Interviewer: The target is a response regulator receiver protein from Desulfonatronospira: MTTSQVLFISTEDHDEQVQNMLVDYGVQVTKISSMQELKEPETKGEYSIVFLDLDLPCVSNNSIYWLRKMTGQAWIIGLSSKRYHPELKESMRSDIFAVLGKPAHSRELQYCLHSLFDLQDG

The starting nanobody, numbered sequentially along its chain, is: QVQLQESGGGLVQAGGSLRLSCAASGSSSVIFNMGWYRQAPGKLRELVAAIDLLGNTNYADSVKGRFTISRDNAKNTVYLQMNSLKAEDTAVYYCNARAAIGSNREEYWGQGTQVTVSS

Here is the predicted structure of the unmutated complex.
């Protein structure tokens, strides 16, 4: 596999721990503060994995579907302060690979990353 | 590919309980979502409960508090504990799985198991 592109969509600083774990996977990381920034040429493109802060105000089933299309069908890992997301049932079932807490528990994050990178190794 | 095998359906009296199981087998894949849907005669298939890779759950409003979904990732098996059963829970229950296979997302369905709640 070529170098994977990972995208963070978050306004918080908790992503440094996740980025440190990503060093072992040899990926390129881009961080933006909102989904709207994906319309800009410098961020537009295909991504393998998106870490999406589910606490952001514009997060909905429709915006998550849009995000998946705009990123070339990226695998979406949610980051959330909540354990239950009734408003996102559709996305939780079909578009979101898994939801991690804030801060992410290291073993759960490793499990997600290992699972996804094993798929890419094929 | 993934094959799903349901078990645990049957006839039960109102107020009773049943436990459904669904085991996934097949080639190497990551099953990132498992769940149960149901379909009563003349009705559309509806989501009952779903659970992600990390144990995050979602329930239909009509079953919340009465049904509990759980999964055993080592066995690729999902369970549905159904308590306080009502006549309106009568339906064919289908196991559903969404799997990551390479870069693709695939959806799989079981053949269904009948749950009948008598009053």
């Amino acid at each position: 596999m070529t170098t994977s592109q990972v995208l963070f969509i978050s306004t918080e600083d908790h992503d440094e721990q996740v980025q440190n774990m990503l060093v072992d996977y040899g990926v390129q990381v881009t961080k933006i503060s909102s989904m709207q920034e994906l319309k800009e040429p410098e961020t537009k493109g295909e991504y393998s994995i998106v870490f999406l802060d589910l606490d952001l105000p514009c997060v909905s089933n429709n915006s998550i579907y849009w995000l998946r299309k705009m990123t070339g069908q990226a695998w979406i890992i949610g980051l959330s302060s909540k354990r239950y997301h009734p408003e996102l049932k559709e996305s939780m079932r079909s578009d979101i690979f898994a939801v991690l807490g804030k801060p992410a528990h290291s073993r759960e994050l490793q499990y997600c990353l290992h699972s996804l990178f094993d798929l890419q190794d094929g | 590919q993934v094959q799903l095998q349901e078990s645990g359906g049957g006839l039960v009296q109102a107020g009773g309980s049943l436990r459904l199981s669904c085991a996934a087998s097949g080639s190497s894949s990551v099953i990132f979502n498992m769940g149960w849907y149901r379909q009563a005669p003349g009705k559309l298939r509806e989501l009952v409960a779903a659970i992600d890779l990390l144990g995050n759950t979602n329930y239909a409003d009509s079953v919340k508090g009465r049904f509990t979904i759980s999964r055993d990732n080592a066995k690729n098996t999902v369970y549905l504990q159904m308590n306080s059963l009502k006549a309106e829970d009568t339906a064919v229950y289908y196991c559903n799985a969404r799997a990551a296979i390479g870069s693709n997302r695939e959806e799989y369905w079981g053949q269904g198991t009948q749950v009948t709640v008598s009053s």

Designer: The structures are models, and every effect on binding is a computed judgment of the predicted interface, not a measurement.

Interviewer: What does Tyr59→Arg + Ser103→Asn do to the nanobody?

Designer: It is predicted to be tolerated, with no real change, so the starting design remains the current lead. In CDR2, Tyr59 makes a backbone hydrogen bond to the target's Lys89, whereas arginine only grazes the target's Tyr84. CDR3 position 103 stays peripheral. New contacts from the binder's Ala50 and Asn96 to the target's Arg93 may offset the lost bond.

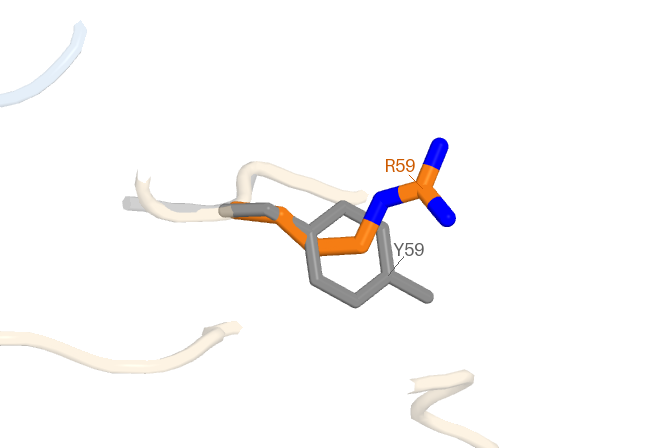
Tyr59→Arg, with the old side chain gray and the new one orange; target residues, blue in close-ups, are too distant to appear here. Here and below, any dashes link polar atoms that lie close in one sampled model; some don't hold up in repeat predictions, and the text doesn't count them.

Interviewer: And Asn33→Trp + Gly102→Ile?

Designer: That ranks far worse, with no reliable binding pose. Asn33 in CDR1 hydrogen-bonds to the backbone of the target's Met92 and lies against Arg93, where tryptophan may be too bulky. Isoleucine could also restrict CDR3 where glycine lets it bend. Either could be responsible.

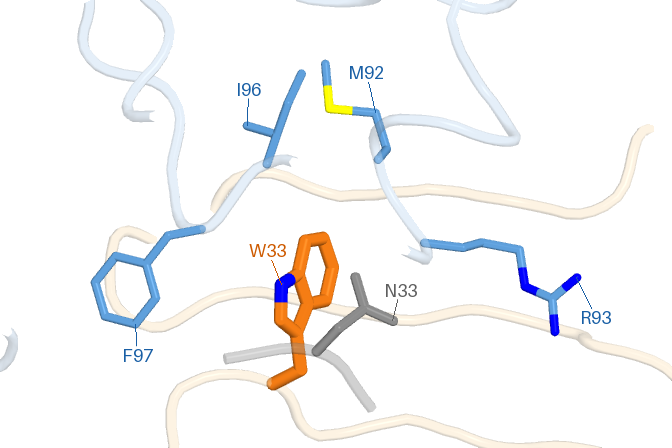
Asn33→Trp, with target residues Met92, Arg93, Ile96 and Phe97.

Interviewer: How about Leu53→Phe + Tyr59→Phe in CDR2?

Designer: These are predicted to be harmless but bring no gain, so the current lead stays. Leu53 rests on the target's Phe97 and Tyr111, and phenylalanine extends that contact to Cys112 and Ser115, suggesting room for a larger hydrophobic group. The binder's Phe59 keeps the backbone bond, which needs no hydroxyl.

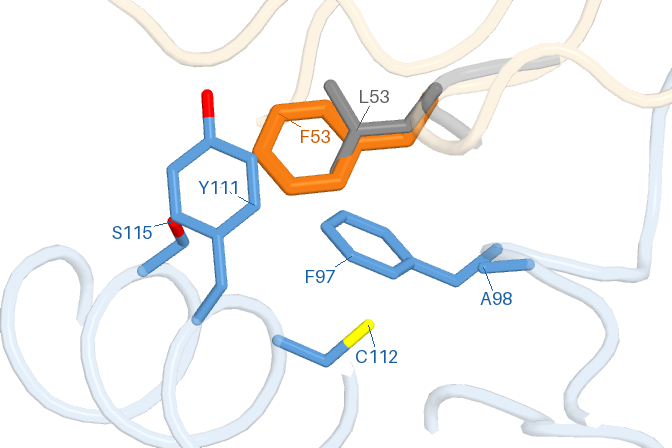
Leu53→Phe, with target residues Phe97, Tyr111, Cys112 and Ser115.

Interviewer: What about Ala100→Ser + Ser103→Pro in CDR3?

Designer: The pair is predicted to be very damaging, and the model cannot place the binder convincingly. Ala100 sits against the target's Trp75 and Leu119, a greasy spot that may disfavor a hydroxyl. Ser103 makes little contact, but proline could distort the loop.

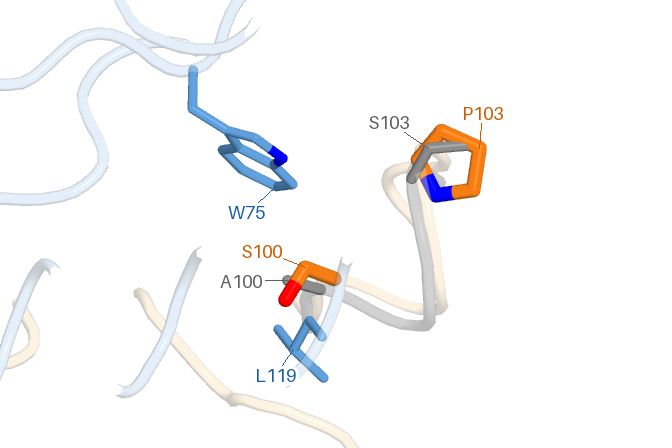
Ala100→Ser + Ser103→Pro, with target residues Trp75 and Leu119.

Interviewer: How does Asn33→His + Arg98→Tyr fare?

Designer: It ranks better and becomes the current lead. Histidine keeps asparagine's contacts with the target's Met92 backbone and Arg93. In CDR3, Arg98 puts a positive charge beside that same Arg93; tyrosine still lies against Arg93 and Ser94, without the like charge. The binder's Phe32 also gains contact with the target's Ser94 and Ile96. Relief of repulsion is plausible, though neither substitution is assessed alone.

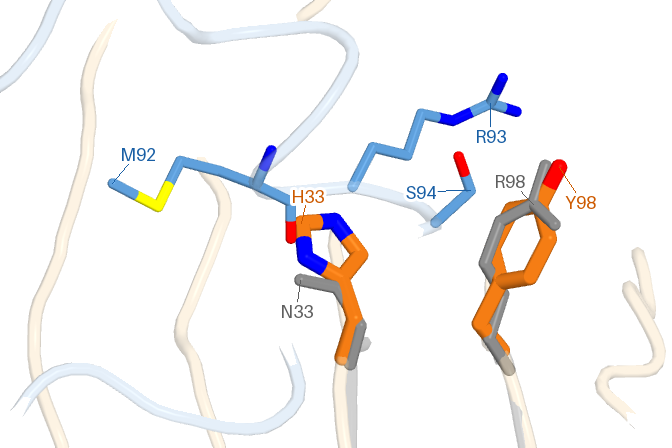
Arg98→Tyr + Asn33→His, with target residues Met92, Arg93 and Ser94.

Interviewer: From there, what of Phe32→Leu + Leu54→Trp + Tyr98→Gln?

Designer: This variant ranks far worse and has no dependable pose. Phe32 nestles among the target's Trp75, Ser94, Ile96 and Phe97, while Leu54 fits against Ala98, Leu100, Glu108 and Cys112. Leucine may underfill the first site and tryptophan crowd the second, while glutamine gives up the ring beside the target's Arg93.

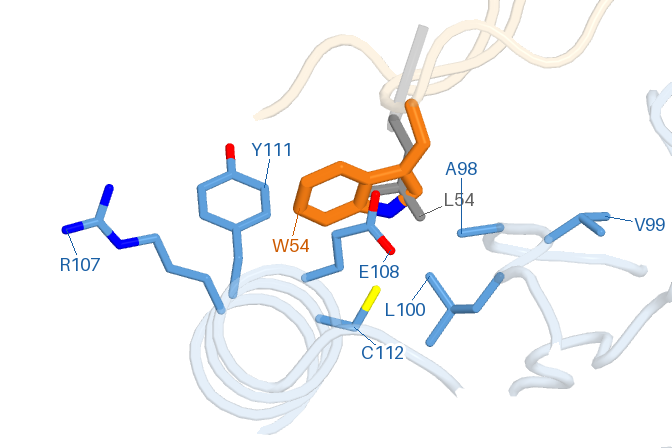
Leu54→Trp, with target residues including Ala98, Leu100, Glu108 and Cys112.

Interviewer: And Tyr98→Glu + Ala100→Phe + Ser103→Phe?

Designer: Together they are predicted to be severely harmful, leaving the binder's placement uncertain. Glutamate might seem a natural partner for the target's Arg93, but it sacrifices tyrosine's broad face, and the phenylalanines may crowd CDR3 near the target's Trp75. Their separate effects are unknown.

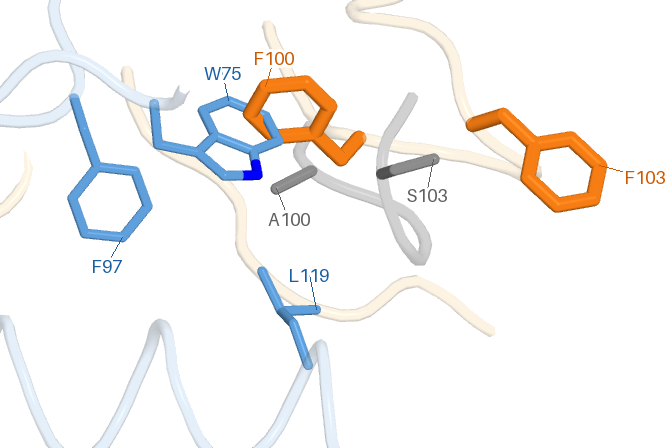
Ser103→Phe + Ala100→Phe, laid onto the earlier design's pose, with target residues Trp75, Phe97 and Leu119.

Interviewer: What happens with Asn58→Arg + Asn96→Arg?

Designer: The prediction is strongly damaging, with no trustworthy pose. Asn58 in CDR2 touches the target's Tyr84, near Lys89, and Asn96 in CDR3 hydrogen-bonds to the target's Arg93. Both substitutions bring long, positive side chains toward positive target residues, so repulsion or crowding is likely.

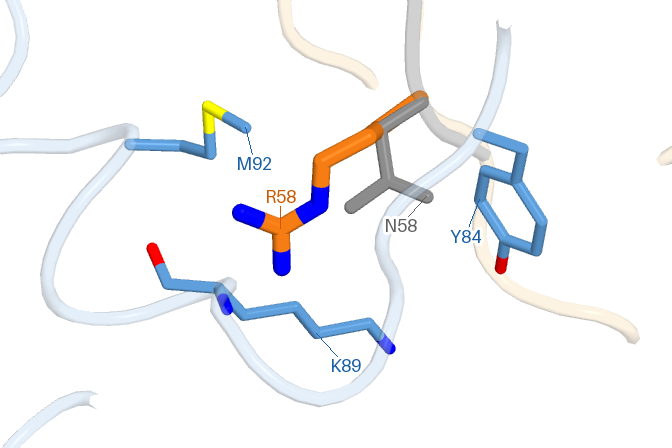
Asn58→Arg, laid onto the earlier design's pose, with target residues Tyr84, Lys89 and Met92.

Interviewer: What about Ser103→Arg + Arg105→Asn in CDR3?

Designer: That is predicted to be advantageous, and it becomes the current lead. Arg105 bonds to the target's backbone at Gln73, Ala74 and Ser94, but sits close to its positively charged Arg68. Asparagine retains only the Ser94 bond and removes that charge. Where Ser103 merely brushes the target's Trp75, arginine reaches the backbone of Tyr47 and Gly72, and its own backbone bonds to Arg68. The binder's Gly102 gains a backbone bond to Trp75, although its Leu54 loses touch with the target's Leu100. The loop's arginine seems better placed.

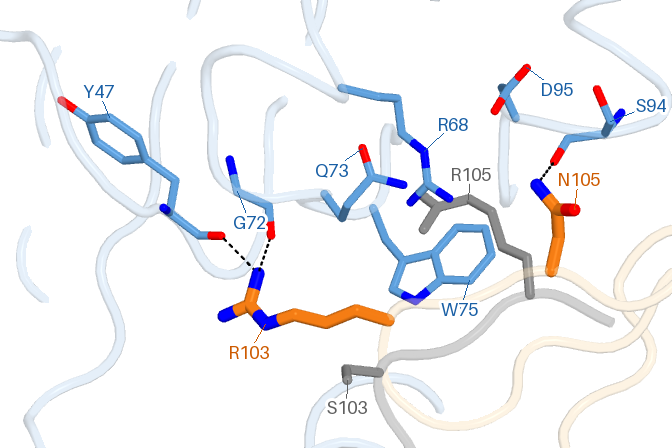
Arg105→Asn + Ser103→Arg, with target residues including Tyr47, Arg68, Gly72 and Ser94.

Interviewer: How does Leu53→Ser + Asn104→Pro compare?

Designer: It ranks far worse, and no credible pose emerges. Serine removes most of the hydrophobic surface facing the target's Phe97 and Tyr111. Asn104 hardly meets the target, but proline could bend CDR3 away from its neighboring hydrogen bonds.

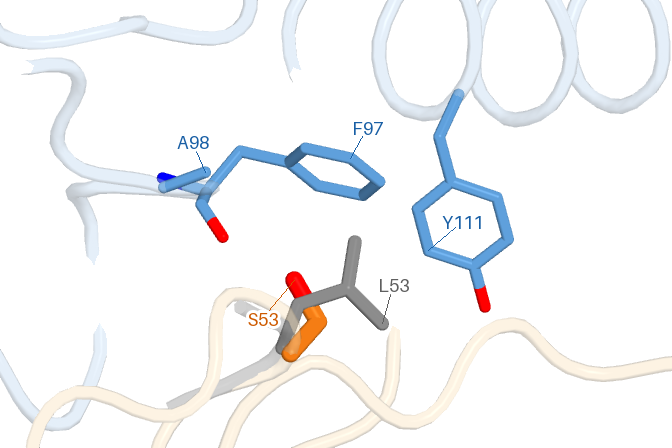
Leu53→Ser, laid onto the earlier design's pose, with target residues Phe97, Ala98 and Tyr111.

Interviewer: And Leu53→Asn + Asn58→Gly?

Designer: The pair is predicted to be harmful, so the current lead stands. Asn53 still touches the target's Tyr111 and bonds to the Phe97 backbone, but gives up leucine's packing on Phe97. Gly58 scarcely reaches the target's Tyr84, and the binder's Asn96 loses its bond to Arg93. The new contacts, including some elsewhere, apparently do not repay these losses.

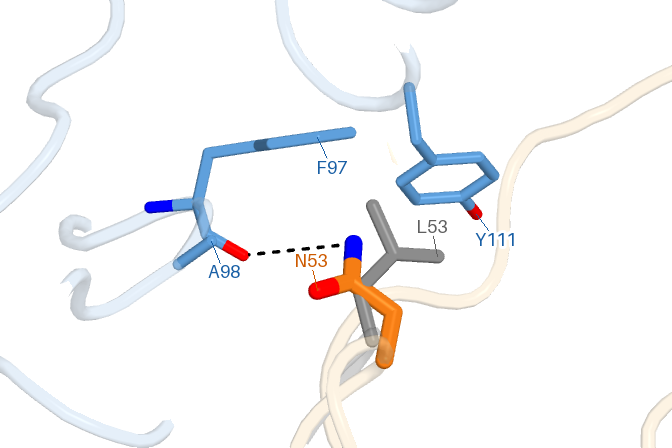
Leu53→Asn, with target residues Phe97, Ala98 and Tyr111.

Interviewer: What about His33→Asn + Ala100→Pro?

Designer: This is predicted to be highly damaging, with the pose left unresolved. His33 lies against the target's Arg93, and Ala100 against its Trp75 and Phe97. Asparagine works at position 33 in the starting design, so I suspect proline's rigid backbone, though the pairing cannot establish that.

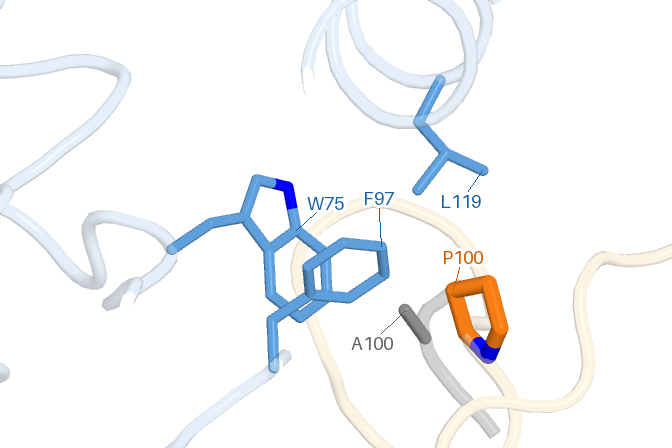
Ala100→Pro, with target residues Trp75, Phe97 and Leu119.

Interviewer: How does Ser28→Gly + Asp52→Gly + Asn58→Asp do?

Designer: The combination is predicted to be helpful and takes over as the current lead. Aspartate keeps asparagine's packing on the target's Tyr84, adds a hydrogen bond to it and forms a salt bridge with Lys89. Positions 28 and 52 make little contact before or after, but glycine may let CDR1 and CDR2 settle: the binder's His33, Leu53 and Leu54 gain contact with the target's Met92, Ala98 and Leu100, respectively. The salt bridge is an appealing explanation, but the gain belongs to the whole set.

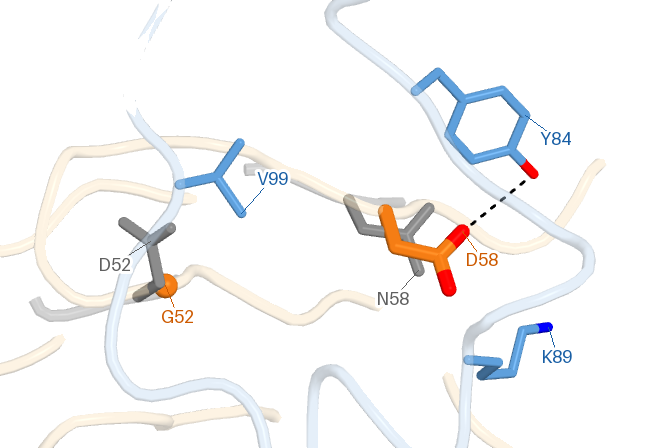
Asn58→Asp + Asp52→Gly, with target residues Tyr84, Lys89 and Val99.

Interviewer: And Leu53→Ile + Leu54→Gln?

Designer: That ranks far worse, without a convincing pose. These leucines cover a largely hydrophobic target patch including Phe97, Ala98, Leu100, Tyr111 and Cys112. Isoleucine branches closer to the backbone and may fit poorly, while glutamine would partly bury a polar amide.

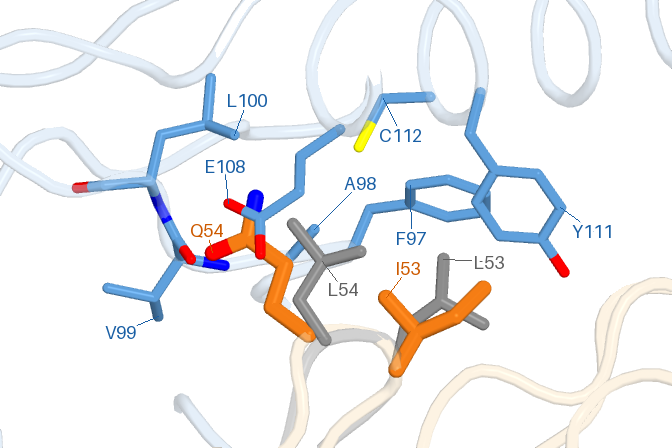
Leu54→Gln + Leu53→Ile, laid onto the earlier design's pose, with target residues including Phe97, Leu100, Tyr111 and Cys112.

Interviewer: What does Phe32→Met + Gly55→Ile give?

Designer: It ranks worse and is not kept. Methionine preserves most of phenylalanine's contacts but loses the target's Ile96. In CDR2, Ile55 reaches the target's Arg83, where glycine has no steady contact. Despite gains nearby, the binder's Tyr37 and Glu107 lose their hydrogen bond and salt bridge to the target's Arg93, and its Leu54 leaves Cys112, suggesting a less favorable seating.

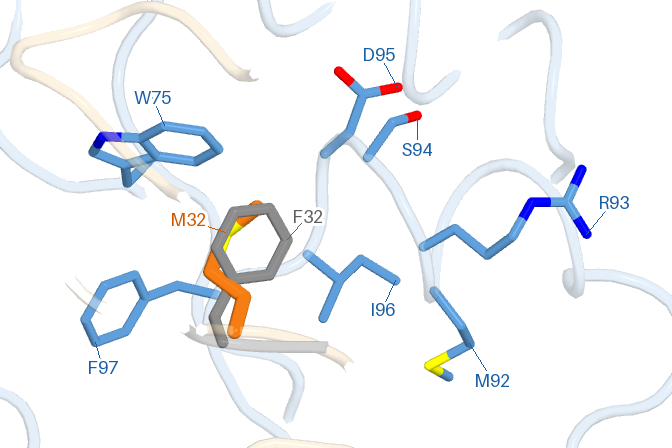
Phe32→Met, with target residues including Trp75, Ser94, Ile96 and Phe97.

Interviewer: Which design is best overall?

Designer: The one carrying Ser28→Gly + Asn33→His + Asp52→Gly + Asn58→Asp + Arg98→Tyr + Ser103→Arg + Arg105→Asn. It ranks far better than the start and has a confidently predicted interface.

Its sequence is: QVQLQESGGGLVQAGGSLRLSCAASGSGSVIFHMGWYRQAPGKLRELVAAIGLLGNTDYADSVKGRFTISRDNAKNTVYLQMNSLKAEDTAVYYCNAYAAIGRNNEEYWGQGTQVTVSS

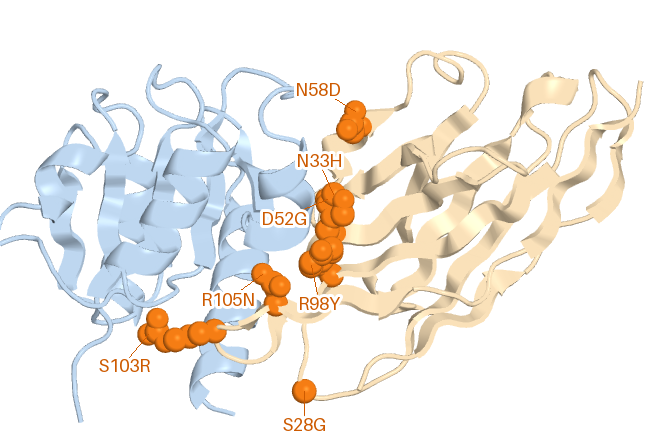
The whole final complex, with the target pale blue, the binder pale orange and side chains that differ from the start as orange spheres.

Interviewer: What does this target want from a binder?

Designer: The predictions favor hydrophobic cover for the target's Trp75, Phe97, Leu100 and Tyr111: on the binder, phenylalanine at 32, leucine or phenylalanine at 53, leucine at 54 and a small alanine at 100. Around the target's Arg93, they favor neutral or acidic partners, namely His33, Tyr37, Asn96, Tyr98 and Glu107. The binder's Asp58 complements the target's Tyr84 and Lys89, while its Arg103 and Asn105 bond to exposed target backbone.

They argue against positive charges beside the target's Arg68, Lys89 or Arg93, polar side chains at binder positions 53 and 54, extra bulk at 54 or 100, and proline at 100, 103 or 104. Since substitutions always come in groups, each preference remains an inference.